# Reading a nanobody interface on an alpha/beta fold hydrolase

The starting design is a 124-residue nanobody modelled against an alpha/beta fold hydrolase from Nesterenkonia. Its CDR3 loop lays hydrophobic side chains against target loops, while CDR2 meets acidic and nonpolar patches.

Target sequence: MSHFVLIPGLWLQASSWDQVVPHLESAGHSADALTLPSAAGTTLQEWTDSVVKALDTAQQPVVLVGHSAGCGLAYAAADARPERVRRLVLIGGFPLPDGMPLLDEDLPAEALIELPEFSVFSEEDLAGLDDAALEQFRAESVPVPAAVFESTLSLRNPARLQIPTTAVCTEYSAAQLKKWTDEGLPPTTELPKLAELNYIDLPTGHWPQFSRPKDLAELLVRAAGD

Starting design: QVKLEESGGGSVQTGGSLRLTCAASGRTLNILAMGWFRQAPGKEREFVSGIKWFTDGTGYADSVKGRFTISRDNAKNTVDLQMNSLKPEDTAIYYCAAGRWDGFLIIESFVNYWGQGTQVTVSS

This is the structural model for those sequences.
């Protein structure tokens, strides 16, 4: 039996995992799907503290799962509590390096960034999402506080590098991610430092929790068994 | 810094075609998406089209889908917007945009670099 802590990507909340969590529970696991603070002025530290609180509250070391920008946040929380993370699973995102912001933006601290029109996402990102899924996504969306992007990750514990990590590749393949890593692209520079890194392809759009929730859950259960 | 330079704007009649090009120079390794926004007189700047640098994923505003095609040339560090079946409502200043925000196309609030803009005018 494993305990999952699930971190949503931008504009998403705990409910984005509603189709995944039942499959984890049916396999004998528990899950804590997080909703991150969304008030104007919310900081990166407050987001990190929210995840750390979930890690500290769990009765056992967890499988920590991040989606998209939530991957960088997962990595920051794992750096803060490496003994509380049995495995990292990074879905469609990166374990961002020290000194990098979650996004490299210069926005006013009090701004809230609403979910944009879906046309700003590629057809590749939106693959597998029908109109009902897109309607639900918007109805349950939360704004993103711009103040989160004003600070950078502060990674201090090299023990984070020993945490077994799975990179789940969705709209881009494991082969593409390896290529970017070999080319030294800045968001990928932590990947070669990880002592144990597994790559798994789950071909779909950017949001497998909506497009392939059962397959995503099976992948998470398999990662927990390793 | 990254510098973006647009070219290819101009005037055409309804139904005509234009091809815009944006050339990126400088420290371009960190660019993960490029695209085009436009601003008509008296209106807010709006997304037109974008392309992801590494996956070639593309996206289009509903108003241009099927008429505009975005493409890139990594060797030249350029992005092109082929605009066909142009309408008077396509009249605007078109801006090249580039971002370091991976995973998505270019959202205006996350744009790190802007071009100076090029005028496109579509007459009746």
């Amino acid at each position: 039996m494993s305990h999952f802590v699930l971190i949503p990507g931008l504009w998403l909340q705990a409910s984005s995992w509603d189709q995944v969590v039942p499959h984890l529970e049916s396999a004998g696991h528990s899950a804590d799907a997080l909703t991150l603070p969304s008030a104007a002025g919310t900081t990166l530290q407050e987001w990190t503290d929210s995840v750390v609180k979930a890690l500290d509250t769990a009765q056992q070391p967890v499988v920590l799962v991040g989606h998209s920008a939530g991957c960088g946040l997962a990595y920051a929380a794992a750096d803060a509590r490496p003994e509380r993370v049995r495995r990292l699973v990074l879905i469609g995102g990166f374990p961002l390096p020290d000194g990098m912001p979650l996004l490299d933006e210069d926005l006013p601290a009090e701004a809230l960034i609403e979910l944009p029109e879906f046309s700003v996402f590629s057809e590749e990102d939106l693959a597998g999402l029908d109109d009902a899924a897109l309607e639900q996504f918007r109805a349950e969306s939360v704004p993103v506080p711009a103040a989160v992007f004003e600070s950078t990750l502060s990674l201090r514990n090299p023990a984070r590098l020993q945490i077994p990590t799975t990179a789940v590749c969705t709209e881009y393949s494991a082969a593409q991610l390896k290529k970017w890593t070999d080319e030294g692209l800045p968001p990928t520079t932590e990947l070669p430092k990880l002592a144990e890194l597994n790559y798994i392809d789950l071909p779909t759009g950017h949001w497998p929790q909506f497009s392939r929730p059962k397959d995503l859950a099976e992948l998470l259960v398999r990662a927990a068994g390793d | 810094q990254v510098k973006l330079e647009e070219s290819g704007g101009g005037s055409v009649q309804t139904g005509g075609s234009l091809r815009l090009t944006c050339a990126a120079s400088g420290r371009t390794l960190n660019i993960l998406a490029m695209g085009w926004f436009r601003q008509a007189p008296g209106k807010e700047r709006e997304f037109v089209s974008g392309i992801k640098w590494f996956t070639d994923g593309t996206g289009y505003a509903d108003s241009v889908k099927g008429r505009f095609t975005i493409s890139r040339d990594n060797a030249k560090n350029t992005v092109d917007l082929q605009m066909n079946s142009l309408k008077p409502e396509d009249t605007a200043i078109y801006y090249c945009a580039a971002g370091r925000w991976d995973g998505f196309l270019i959202i205006e609030s996350f744009v790190n670099y802007w071009g100076q803009g090029t005028q496109v005018t579509v007459s009746s």

Numbering runs sequentially along each chain, without an antibody scheme. In CDR3, Phe104, Ile107 and Phe110 gather around the target's Trp11. In CDR2, Phe54 rests on the target's Trp180 and Leu185, and Lys52 forms salt bridges with the target's Asp125 and Glu171.

Every structure and outcome here comes from computation, with nothing measured in a laboratory. Each step makes substitutions in the parent, meaning the best nanobody so far.

## Step 1

Leu32 to Trp in CDR1, with Phe110 to His in CDR3, is disfavored by the calculation. Trp32 reaches the target's Trp180. His110 hydrogen-bonds to the target's Glu105 but leaves its Trp11 and Ile113, and that lost nonpolar packing may outweigh both gains.

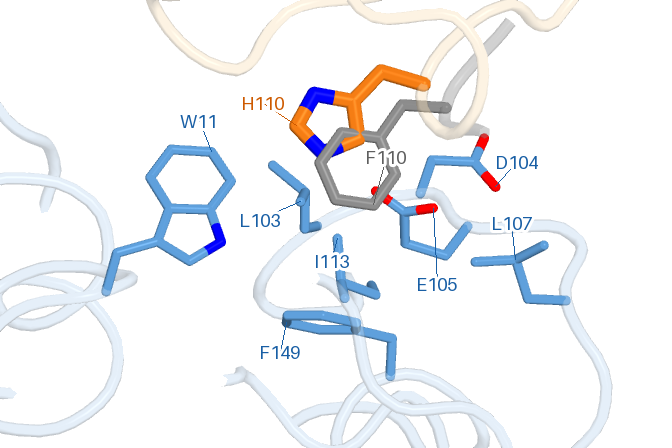
Phe110 to His near Trp11, Glu105 and Ile113, with the old side chain gray, the new orange and target residues blue. Throughout, dashed lines are the polar contacts of just the one model drawn; the text goes by what most predictions agree on, which may be fewer bonds.

## Step 2

With Thr55 to Tyr in CDR2, predicted binding is essentially unchanged, so the parent stays. The ring keeps the target's Trp180 and adds its Glu171 and Tyr172, but binder Lys52 loses the Glu171 salt bridge. These changes may cancel.

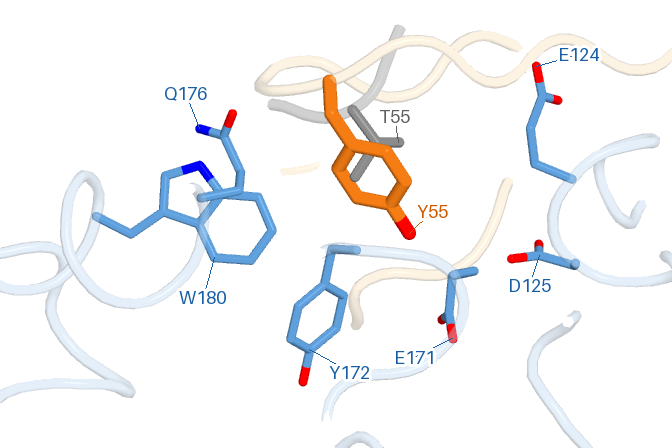
Thr55 to Tyr near target Glu171, Tyr172 and Trp180.

## Step 3

Asn30 to Asp in CDR1 and Gly103 to Tyr in CDR3 improve predicted binding, and both are carried forward. Position 30 hardly engages the target either way. Gly103 made only glancing contacts, whereas tyrosine lies against the target's Ser68, Ala69, Gly93 and Phe94. Filling this space plausibly helps, even as binder Lys52 loses target Glu171, though this step cannot apportion credit.

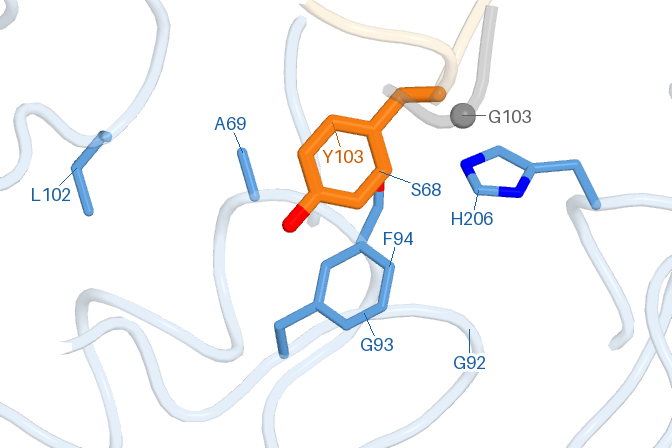
Gly103 to Tyr among target Ser68, Ala69, Gly93 and Phe94.

## Step 4

Leu32 to Phe in CDR1 is predicted to stabilize the complex and joins the parent. Leucine grazed the target's Leu185 and phenylalanine has no lasting partner, so direct contacts do not explain the gain. The effect may be indirect: binder Lys52 gains a salt bridge and Thr55 a hydrogen bond to target Glu124, while binder Tyr103 hydrogen-bonds to the backbone of target Phe94.

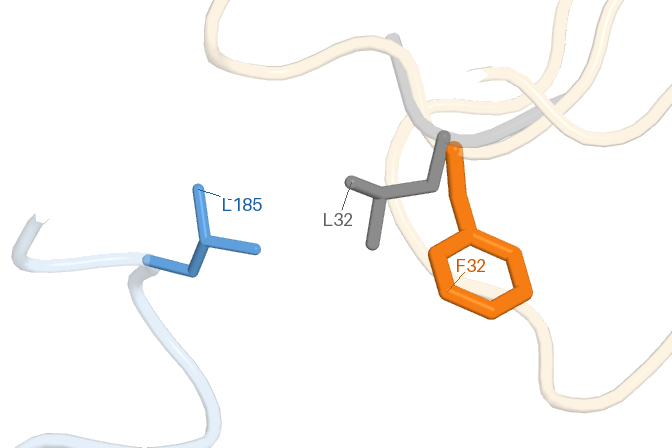
Leu32 to Phe, shown with target Leu185.

## Step 5

After Phe54 to Ser in CDR2, predicted affinity falls. Phenylalanine spanned the target's Trp180 and Leu185; serine retains only Trp180. A small polar side chain probably covers this hydrophobic patch poorly.

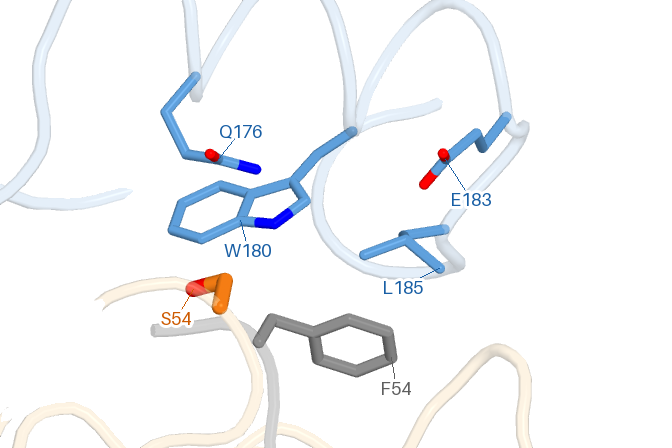
Phe54 to Ser near target Trp180 and Leu185.

## Step 6

Gly57 to Arg in CDR2, with Phe104 to Leu in CDR3, has a strongly negative predicted effect. In the parent, Gly57 skims the target's Ser122 and Glu124, and Phe104 sits among the target rings of Trp11, Phe121, His206 and Trp207. The variant cannot be placed reliably, leaving crowding by arginine and lost aromatic packing as conjectures.

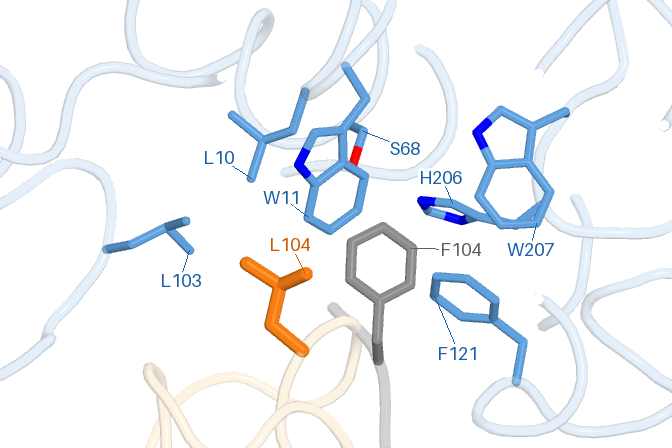
Phe104 to Leu, shown with target Trp11, Phe121, His206 and Trp207.

## Step 7

Trp101 to Gly and Leu105 to Pro, both in CDR3, sharply reduce predicted binding. Tryptophan touched the target's Phe94, Leu96, Leu103 and Pro187 and hydrogen-bonded to its Leu102 backbone; glycine merely brushes Leu103. Proline keeps the target's Val120 and Phe121 but loses Ser122, and its rigid backbone may distort the loop. The polar contacts gained in step 4 also disappear.

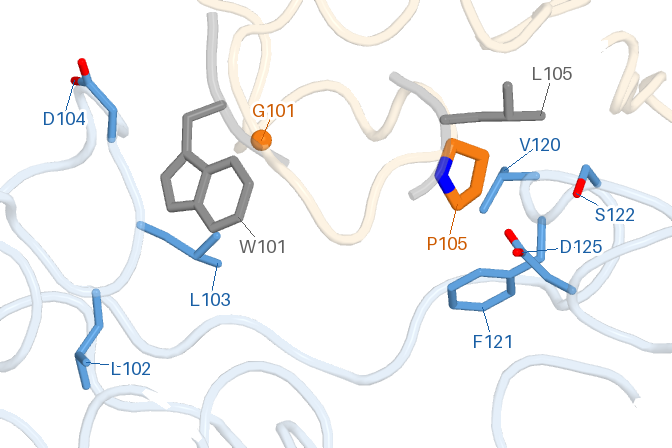
Trp101 to Gly and Leu105 to Pro near target Leu103, Val120 and Phe121.

## Step 8

Pairing Trp101 to Gly with Tyr103 to Gly is predicted to destabilize the complex. Without their rings, both CDR3 positions lose nearly all target contact, including their shared hold on Phe94. The penalty is nevertheless smaller than in step 7, hinting that proline carried its own cost there.

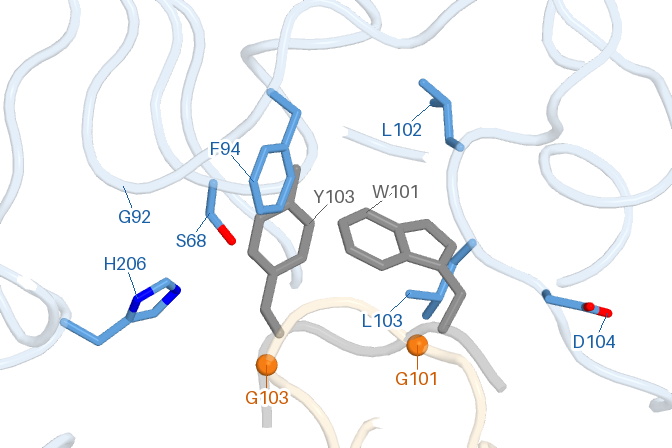
Trp101 to Gly and Tyr103 to Gly near target Ser68, Phe94 and Leu103.

## Step 9

For Arg100 to Val with Trp101 to Ser in CDR3, the predicted effect is negative. Valine still touches the target's Asp104 but cannot keep arginine's salt bridge. Of tryptophan's target partners, serine retains only Leu103. Either loss could contribute.

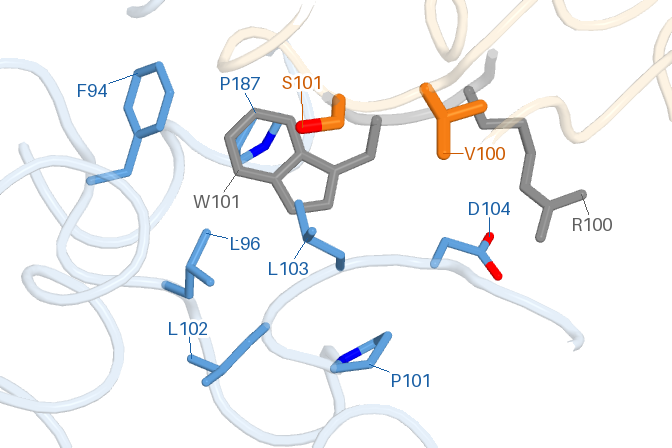
Arg100 to Val and Trp101 to Ser near target Phe94, Leu103 and Asp104.

## Step 10

Asp30 to Val in CDR1 and Phe54 to Met in CDR2 are together disfavored. Val30 finds no stable partner. Methionine preserves contact with the target's Trp180 and Leu185, though a flexible chain may fit them less well than a ring. Binder Lys52 also switches from target Glu124 to Glu171, so the cause is uncertain.

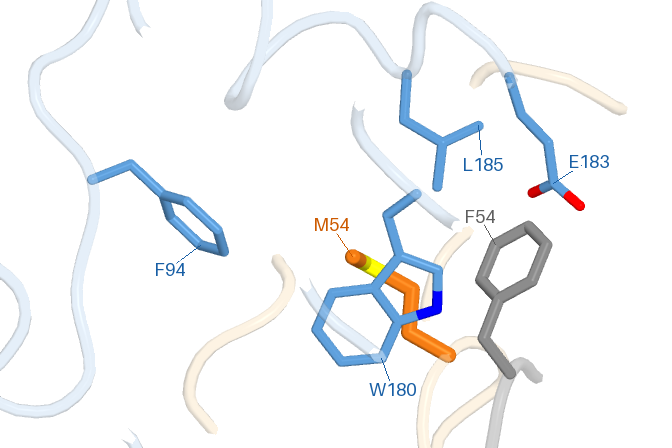
Phe54 to Met beside target Trp180 and Leu185.

## Step 11

With Phe104 to His and Ser109 to Ile in CDR3, predicted affinity falls. Histidine hydrogen-bonds to the target's Ser68 and His206 but gives up its Trp11, Phe121 and Trp207, and neighboring binder Tyr103 loses packing too. Ile109 meets the target's Ile113 and Pro116, where serine offered little. The aromatic cluster seems to prefer a nonpolar ring.

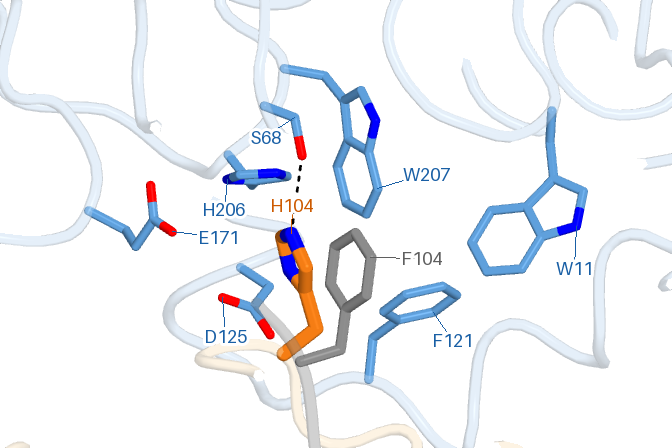
Phe104 to His among target Trp11, Ser68, Phe121, His206 and Trp207.

## Step 12

Gly57 to Glu in CDR2, with Trp101 to Phe in CDR3, is heavily disfavored by the calculation. Glutamate brings negative charge beside the target's Glu124 and Asp125, probably causing repulsion, and binder Lys52 and Thr55 lose their bonds to Glu124. Phe101 keeps the target's Leu103 and Pro187 but loses Phe94, Leu96 and the backbone hydrogen bond.

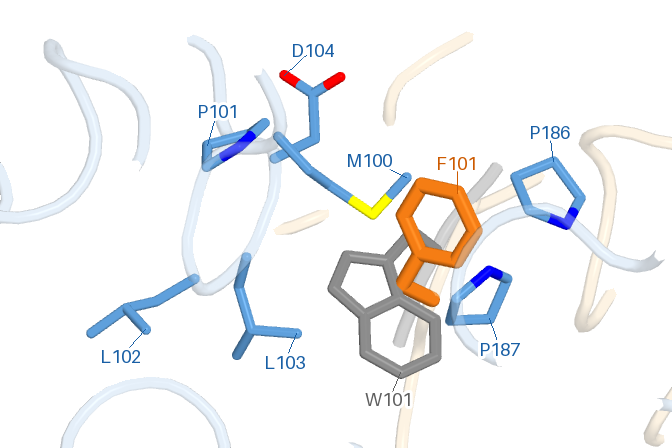
Trp101 to Phe near target Leu102, Leu103 and Pro187.

## Step 13

With Phe54 to Trp in CDR2 and Arg100 to Val in CDR3, predicted affinity rises, and both enter the parent. The larger ring meets the same target residues, Trp180 and Leu185, perhaps covering them more fully. Valine again touches target Asp104 without a salt bridge. Neither substitution is isolated, but that bridge appears dispensable, which points toward Ser101 as the problem in step 9.

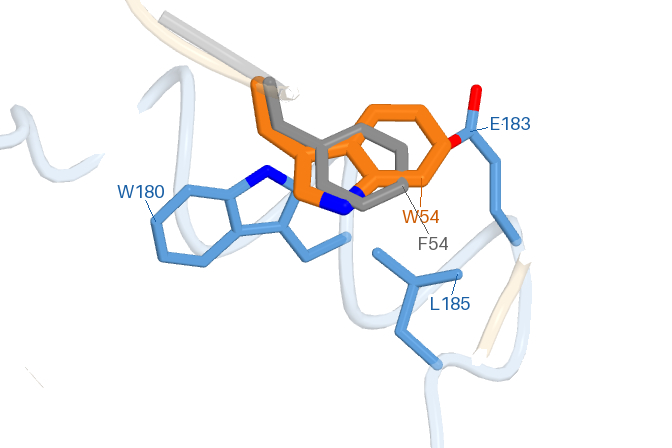
Phe54 to Trp beside target Trp180, Glu183 and Leu185.

## Step 14

Phe110 to Asn in CDR3 greatly reduces predicted binding. The ring contacted the target's Leu10, Trp11, Leu103, Glu105 and Ile113, whereas asparagine only grazes its Asp104 and Glu105. As step 1 suggested, this largely hydrophobic surface appears ill suited to polar replacements.

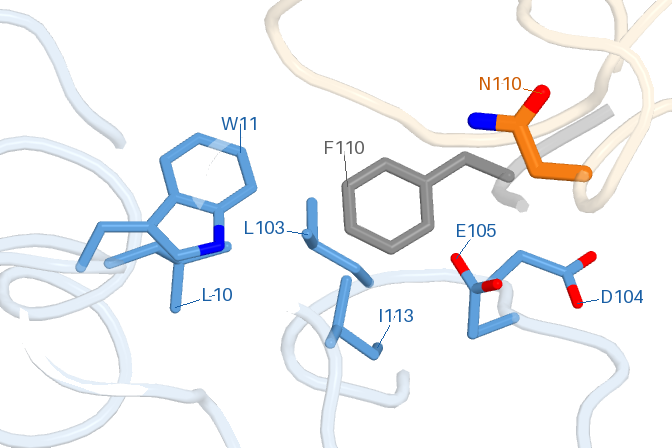
Phe110 to Asn near target Leu10, Trp11, Leu103 and Ile113.

## Step 15

Trp101 to Gly alone has a negative predicted effect. In this parent, the CDR3 tryptophan lies against the target's Phe94, Trp180, Leu185, Pro186 and Pro187; glycine scarcely reaches its Leu103. Tryptophan's contribution is now isolated, and probably comes from its broad nonpolar surface.

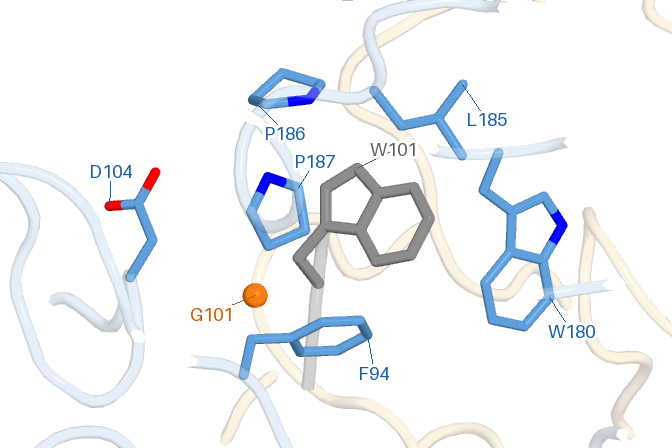
Trp101 to Gly near target Phe94, Trp180, Leu185 and Pro187.

## The resulting design and what the target wants

The best design comes from step 13, with a confidently modelled interface and predicted binding far better than at the start. It carries Asn30 to Asp, Leu32 to Phe, Phe54 to Trp, Arg100 to Val and Gly103 to Tyr.

Final design: QVKLEESGGGSVQTGGSLRLTCAASGRTLDIFAMGWFRQAPGKEREFVSGIKWWTDGTGYADSVKGRFTISRDNAKNTVDLQMNSLKPEDTAIYYCAAGVWDYFLIIESFVNYWGQGTQVTVSS

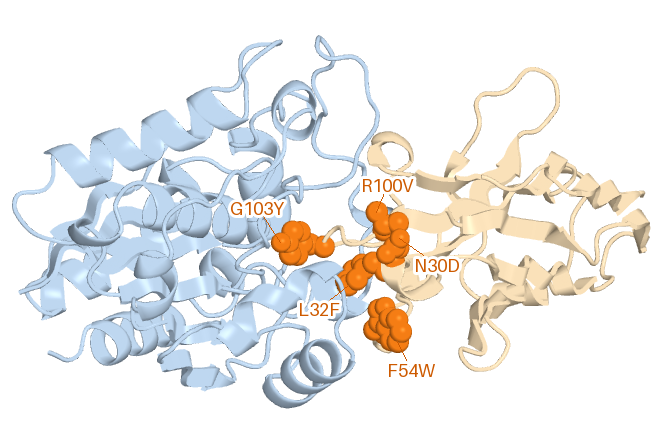
The final complex, with the target pale blue, the binder pale orange and side chains that differ from the start as orange spheres.

The predictions favor an aromatic CDR3. Single substitutions support Phe110 against the target's Trp11 patch and Trp101 near its Phe94 and Pro187. Paired substitutions suggest Tyr103 beside the target's Ser68 and Phe104 within its aromatic cluster. Elsewhere, the calculations prefer a large ring at binder position 54, over target Trp180 and Leu185, and phenylalanine at position 32, apparently for indirect reasons. Binder Lys52 complements the target's acidic Glu124 and Asp125, while position 100 needs no charge.

The predictions disfavor trading these rings for small or polar side chains, even when hydrogen bonds result. More tentatively, they argue against proline at binder position 105 and bulky charged residues at 57.